Researcher: The target is a RelE/StbE family addiction module toxin, with this sequence: MRRLIWAKAFRRALKRIVKQRPDILPKVEKALRLLAEDPFHPELHSHKLKGQLERMWACSIDYDNRILFMFLKNPDSGADDVLLVSMGTHQEVY

The starting nanobody, numbered sequentially along its chain rather than by an antibody scheme, is: QVQLVESGGGSVQPGGSLRLSCVVSGYTFSIYLAGWFRQVPGKGLEWVSGILGDASATYYADSVKGRFTISQDNAKNTVYLQMNSLKPEDTAMYYCAALVELSGGGRSYYYWGKGTQVTVSS

Predicted complex (target, then binder):
């Protein structure tokens, strides 16, 4: 499994969103498990971003909500680490 | 090095109770998000419960609401799952996972335990 690393912005976004929508927490934790196992799992709908967000990826939590993430090299592992950068709706993360 | 170690699993008859513990050891500053998952062989991973530590907010899957209680003792860096009124369908390997900050202002890492078996049968 890949290591997940959390940026401060992601942690703040998660806290805010879960307080507003507690029902999103199981979807978030399932997405985190899938990201650790396989960031390209079909259920995540992961896609690479373009423009100023080049090297960033987005995956779906539900219909409206995304996790923004990137890969970090891990010299001690055969797989990169995943940095969780931000979370929210399309307008909130892009 | 941070490690998550689950304990408290075992065999119990239907209607019984178990308390799972997840000790987060190593040099840690705080736990911000923790959760319990379970897996029955041949089935996918199912989310059971979560706790958002600094907000003291707890969340449960519909299948366990009213029977299970998640809690956290930050002084002991331990996450608990109290399981009451256990049913045969609660039989699974139970895993804890936690978002842990290693030092103030540092990065946070999401760790997974190796699991503890819960078996509910007559």
């Amino acid at each position: 499994m890949r290591r997940l690393i959390w940026a401060k912005a992601f942690r703040r976004a998660l806290k805010r969103i879960v307080k507003q929508r507690p029902d999103i927490l199981p979807k978030v934790e399932k997405a985190l498990r899938l990201l650790a196992e396989d960031p390209f799992h079909p259920e995540l709908h992961s896609h690479k971003l373009k423009g100023q967000l080049e090297r960033m990826w987005a995956c779906s939590i539900d219909y409206d909500n995304r996790i923004l993430f990137m890969f970090l090299k891990n010299p001690d592992s055969g797989a990169d680490d995943v940095l969780l950068v931000s979370m929210g709706t399309h307008q909130e993360v892009y | 090095q941070v490690q998550l170690v689950e304990s408290g699993g075992g065999s119990v008859q239907p209607g019984g109770s178990l308390r799972l513990s997840c000790v987060v050891s190593g040099y840690t500053f705080s736990i911000y998000l923790a959760g319990w998952f379970r897996q029955v062989p041949g089935k996918g991973l199912e989310w059971v419960s979560g706790i958002l530590g600094d907000a003291s907010a707890t969340y449960y899957a519909d299948s366990v609401k009213g029977r299970f209680t998640i809690s956290q003792d930050n002084a002991k860096n331990t996450v608990y799952l109290q399981m009451n009124s256990l049913k045969p369908e609660d039989t699974a390997m139970y895993y804890c996972a936690a978002l842990v900050e290693l030092s103030g202002g540092g990065r946070s890492y999401y760790y997974w335990g190796k699991g503890t078996q819960v078996t509910v049968s007559s």

Modeller: Every structure and binding outcome here comes from computational prediction, and none is measured.

Researcher: Would L99I, in the binder's CDR3, change how it binds the target?

Modeller: Yes, it is predicted to bind more weakly. L99 rests against target W6 and R11, whereas the mutant has no reliable placement on the target. Isoleucine is just as hydrophobic but branches closer to the backbone, so shape may matter here.

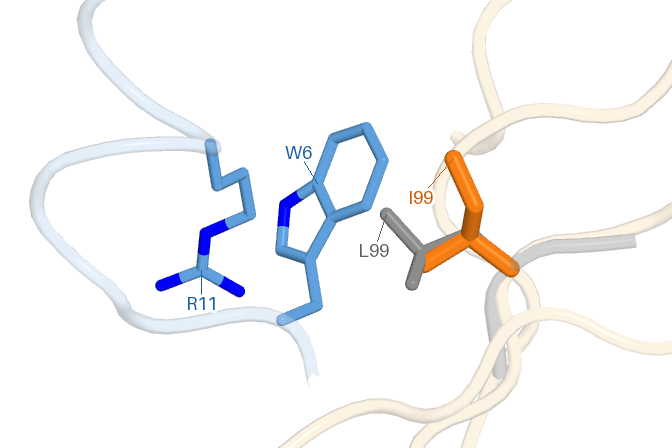
L99I beside target W6 and R11, with the old side chain gray, the new one orange and target residues blue. These views use one predicted model apiece and draw its polar contacts as dashes; some don't hold up in repeat predictions, and the text doesn't count them.

Researcher: What happens to binding with Y32D, in CDR1?

Modeller: It likely goes down. Y32 hydrogen-bonds to target R11 and lies against it, while the mutant's binding mode is uncertain. Aspartate could in principle pair with arginine, but it probably lacks the ring's reach and packing surface.

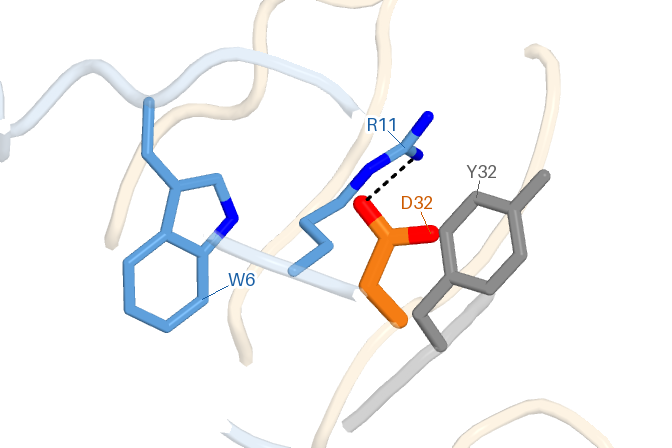
Y32D with target W6 and R11.

Researcher: True or false: A34R+Y59I would cost the binder some binding.

Modeller: True, a loss is predicted. A34 in CDR1 only grazes target E29, and Y59 in CDR2 covers target V18, P22 and L25. No dependable complex emerges for the mutant. Arginine may be too bulky, or isoleucine may cover too little, but the two effects cannot be separated.

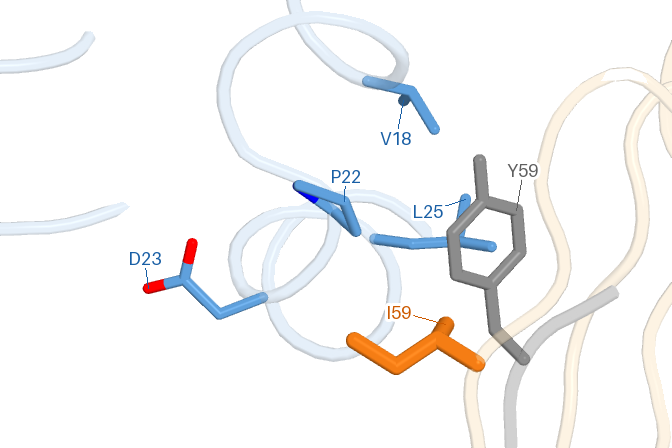
Y59I with target V18, P22, D23 and L25.

Researcher: Following G50I+Y110F, how does the binder compare with the baseline?

Modeller: It is expected to bind worse. G50 in CDR2 sits at the edge of target L25 and E29. Y110 in CDR3 makes a backbone hydrogen bond with target L4 and nestles against L4, W6 and L32. The mutant's position is unresolved, and either the added bulk or the missing hydroxyl could be responsible.

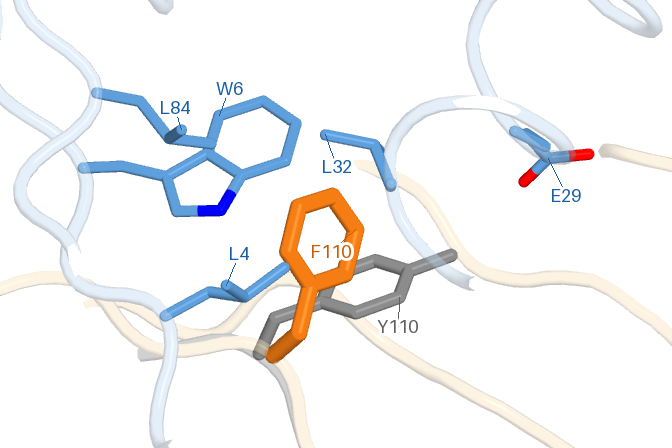
Y110F, laid onto the earlier design's pose, with target L4, W6, E29, L32 and L84.

Researcher: Could F29S+Y32F, both in CDR1, boost affinity?

Modeller: Yes, it likely does, and this mutant becomes the baseline. Binder position 29 makes no lasting contact before or after. F32 gives up tyrosine's hydrogen bond to target R11 but packs against W6, R11, L14 and K15, and binder L99 gains contact with target L32. A nonpolar ring plausibly suits that patch, since even arginine and lysine have hydrocarbon stems. Still, neither replacement can take the credit alone.

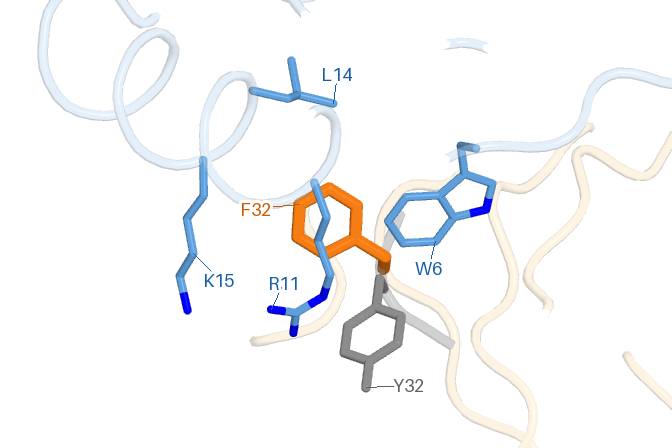
Y32F with target W6, R11, L14 and K15.

Researcher: Good or bad for binding: Y109Q, in CDR3?

Modeller: Bad, according to the prediction. Y109 lies across R3 and I5 on a target strand, and glutamine keeps only I5. A flexible, polar side chain may cover that surface less well.

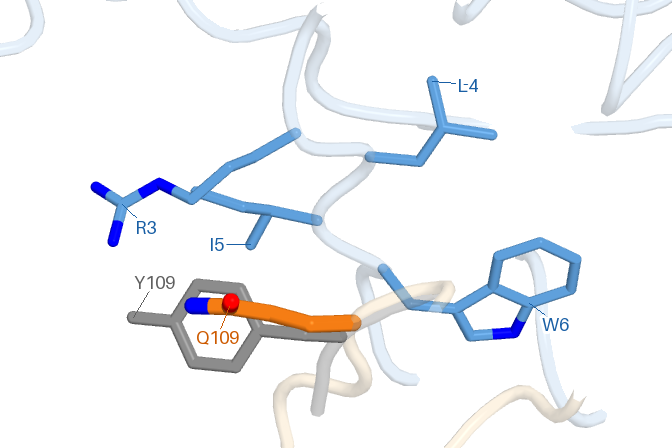
Y109Q with target R3, L4, I5 and W6.

Researcher: Would L33K, in CDR1, make any difference to binding?

Modeller: Yes, modelled binding is weaker. Binder L33 leans on target L25 and E29, and the lysine mutant finds no convincing fit. The nearby glutamate might seem to invite a positive charge, but the cost of burying one and disturbing nonpolar packing may be greater.

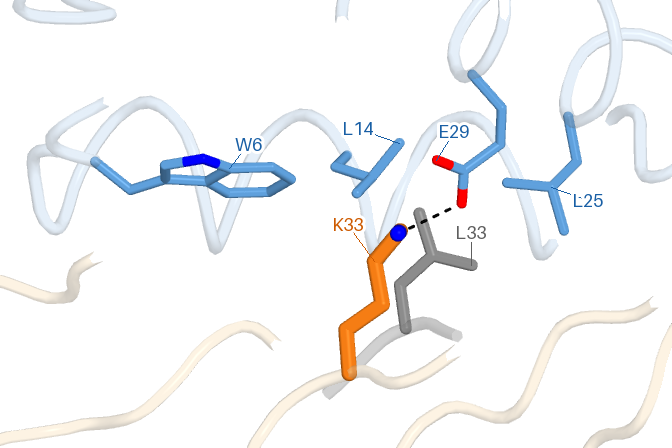
L33K with target W6, L14, L25 and E29.

Researcher: What happens to binding in the F32Q+D54Y mutant?

Modeller: It likely falls. Q32 hydrogen-bonds to target R11 and lies against it, but loses the ring's contacts with W6, L14 and K15. Binder L99 also leaves target L32. In CDR2, Y54 rests on target K15, which D54 only brushes in this baseline. The new contacts seem not to repay the lost packing, though both replacements could contribute.

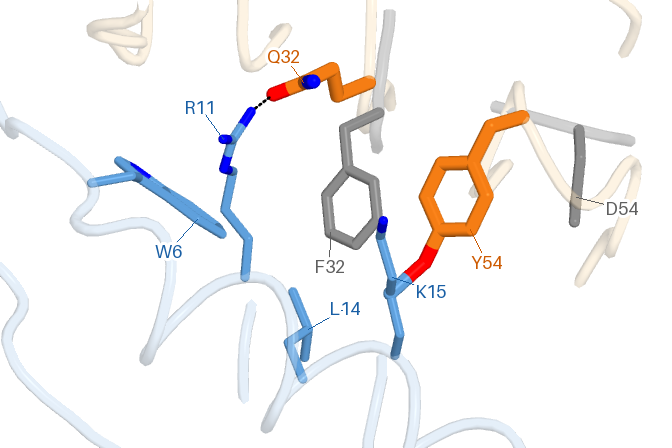
F32Q+D54Y with target W6, R11, L14 and K15.

Researcher: True or false: Y110F on its own would cost some binding.

Modeller: True, and the predicted loss is large. Y110 has its backbone bond to target L4 and side-chain packing on L4 and L32, but the mutant cannot be placed with any certainty. Only the hydroxyl is removed, so it appears important. The contacts do not explain why, since a backbone bond does not require it.

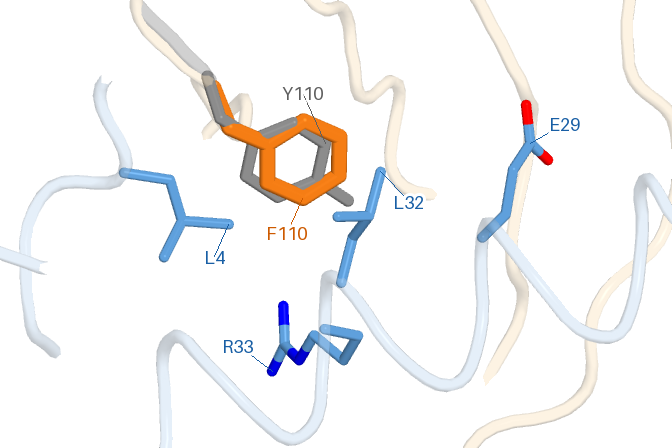
Y110F with target L4, E29, L32 and R33.

Researcher: Following Y109F, how does binding compare with the baseline?

Modeller: It is computed to be worse. Phenylalanine keeps the tyrosine's packing on target R3 and I5, so the contacts leave this decline unexplained.

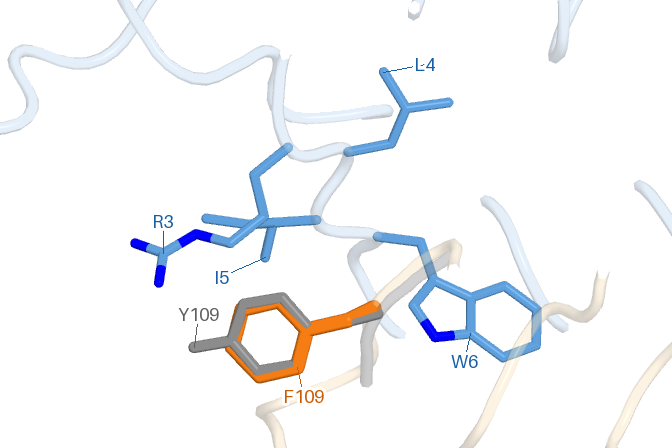
Y109F with target R3, L4, I5 and W6.

Researcher: Could G106A+Y109W, both in CDR3, strengthen binding?

Modeller: No, it likely reduces it sharply. G106 has no persistent target contact, Y109 covers target R3 and I5, and the mutant's arrangement is unclear. Alanine could restrict a loop shape that glycine allows, or tryptophan could be too large for the site.

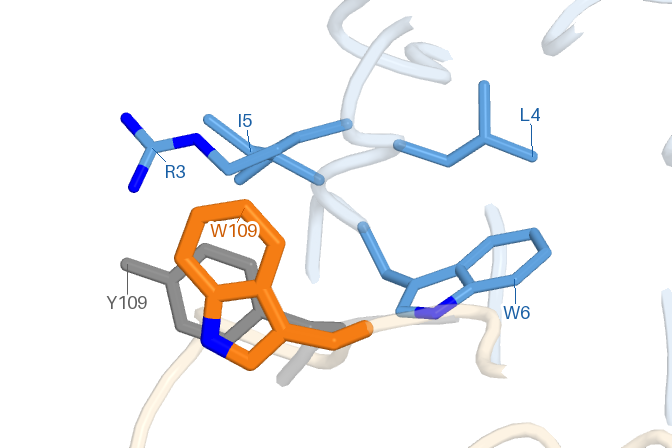
Y109W with target R3, L4, I5 and W6.

Researcher: Good or bad for binding: L99Y+S108A, again in CDR3?

Modeller: Predicted to be bad. L99 fits against target W6 and L32, while S108 touches W6 and hydrogen-bonds to it backbone to backbone. The mutant yields no trustworthy complex. Alanine can still make a backbone bond, so crowding by tyrosine is plausible, but neither replacement is isolated.

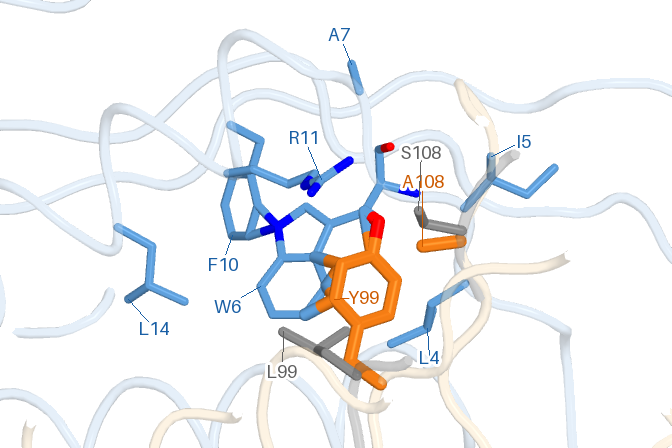
L99Y+S108A with target L4, I5, W6, A7, F10, R11 and L14.

Researcher: Would Y109T leave the binder binding any differently?

Modeller: Yes, more weakly in the prediction, with no settled position on the target. Threonine retains a hydroxyl but may be too short to span target R3 and I5 as tyrosine does.

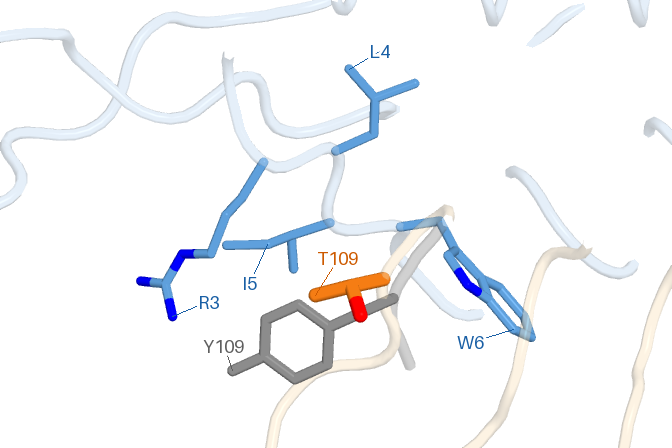
Y109T with target R3, L4, I5 and W6.

Researcher: What happens to binding with F32Y+L33Y?

Modeller: It likely drops. Binder F32 covers target W6, R11, L14 and K15, and binder L33 meets target L25 and E29. How the mutant would sit is uncertain. Both replacements add bulk and a hydroxyl where nonpolar side chains already fit, so either might interfere.

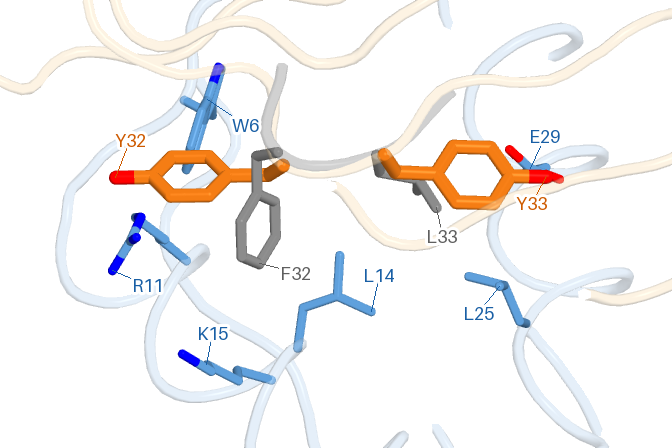
F32Y+L33Y, laid onto the earlier design's pose, with target W6, R11, L14, K15, L25 and E29.

Researcher: True or false: L33D+Y109S would cost some binding.

Modeller: True, a large loss is expected, and no credible complex emerges. Aspartate would bring a negative charge to where binder L33 meets target L25 and the acidic E29. Serine would offer little surface to target R3 and I5. Both seem unfavorable, though their shares are unknown.

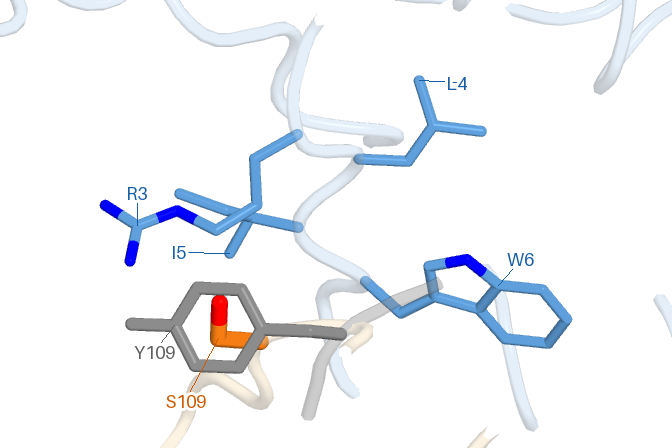
Y109S with target R3, L4, I5 and W6.

Researcher: Following A57V, in CDR2, how does the binder compare with the baseline?

Modeller: It is predicted to bind far better, and this mutant is the new baseline. Alanine makes no steady contact, whereas valine reaches target V18, K19 and P22, probably filling unused space with nonpolar surface. Nearby, binder D54 gains a salt bridge to target K19, and binder Y59 adds contacts with target D23 and P26. The gain comes despite binder L33 leaving target L25 and binder S108 losing its backbone bond to target W6.

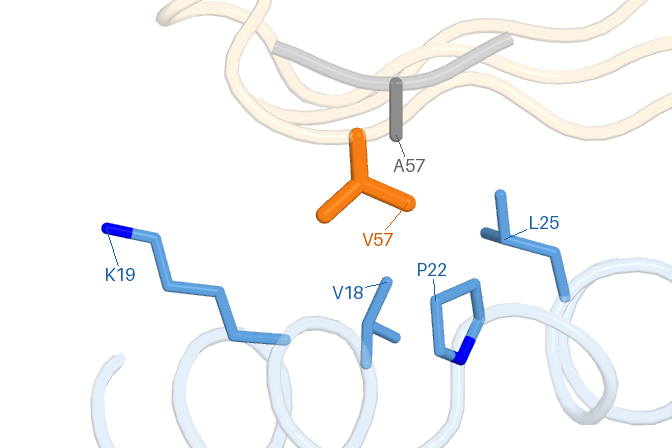
A57V with target V18, K19, P22 and L25.

Researcher: Could L52N, also in CDR2, raise affinity?

Modeller: No, it likely lowers it. L52 presses against target V18 and K19, which the polar asparagine only skims, so lost hydrophobic packing is a probable cause. Also gone are binder G35's backbone bond to target E29, D54's salt bridge to target K15 and Y110's contact with target R33. Binder L33 regains target L25 and S108 hydrogen-bonds to target W6, apparently without making up the difference.

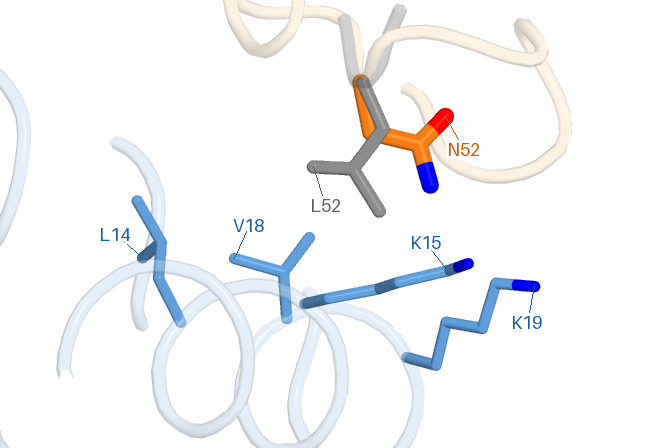
L52N with target L14, K15, V18 and K19.

Researcher: Good or bad for binding: Y109L?

Modeller: Neither, as predicted binding is about level, and the baseline keeps Y109. Leucine makes only glancing contact with target R3, L4, I5 and W6, in place of tyrosine's packing on R3 and I5. A ring therefore seems dispensable here. The contacts do not show why leucine is tolerated when phenylalanine is not, and the earlier replacements at this position belong to a baseline without V57.

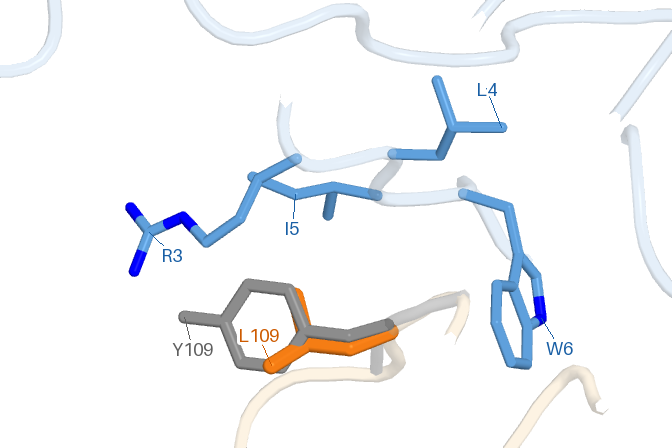
Y109L with target R3, L4, I5 and W6.

Researcher: Which design is best overall?

Modeller: The one carrying F29S+Y32F+A57V. It is predicted to bind far better than the starting nanobody, with a confidently modelled interface. Its sequence is: QVQLVESGGGSVQPGGSLRLSCVVSGYTSSIFLAGWFRQVPGKGLEWVSGILGDASVTYYADSVKGRFTISQDNAKNTVYLQMNSLKPEDTAMYYCAALVELSGGGRSYYYWGKGTQVTVSS

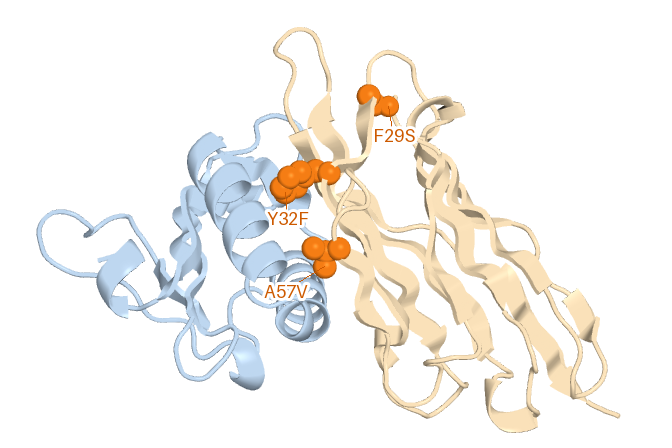
The whole final complex, with the target pale blue, the binder pale orange and side chains that differ from the start as orange spheres.

Researcher: What does this target want from a binder?

Modeller: The predictions favor well-fitted nonpolar side chains against its helices. Binder L52 and V57 cover target V18 and K19, with valine giving the clearest single gain, and Y59 extends over target P22, D23, L25 and P26. Binder F32, which arrives together with S29, covers target R11, L14 and K15. Leucine is favored at binder position 33, against target L14 and E29, and at 99, against target W6 and L32.

Along the target's strand, they favor tyrosine at binder position 110, hydroxyl included, with its backbone bonded to target L4. Position 109 takes tyrosine beside target R3 and I5, or leucine in the final background.

Binder D54 forms salt bridges with target K15 and K19, as E101 does with target R11. Framework residues F37, L45, W47 and W112 add packing, chiefly along the target helix from L25 to R33, though no mutant probes them.

The predictions argue against charge at binder positions 32 and 33, asparagine at 52 and small polar residues at 109. Even conservative replacements such as L99I and Y110F lower predicted binding, so the better prospect seems to be keeping the existing fit and adding modest hydrophobic bulk where a small side chain falls short of the target.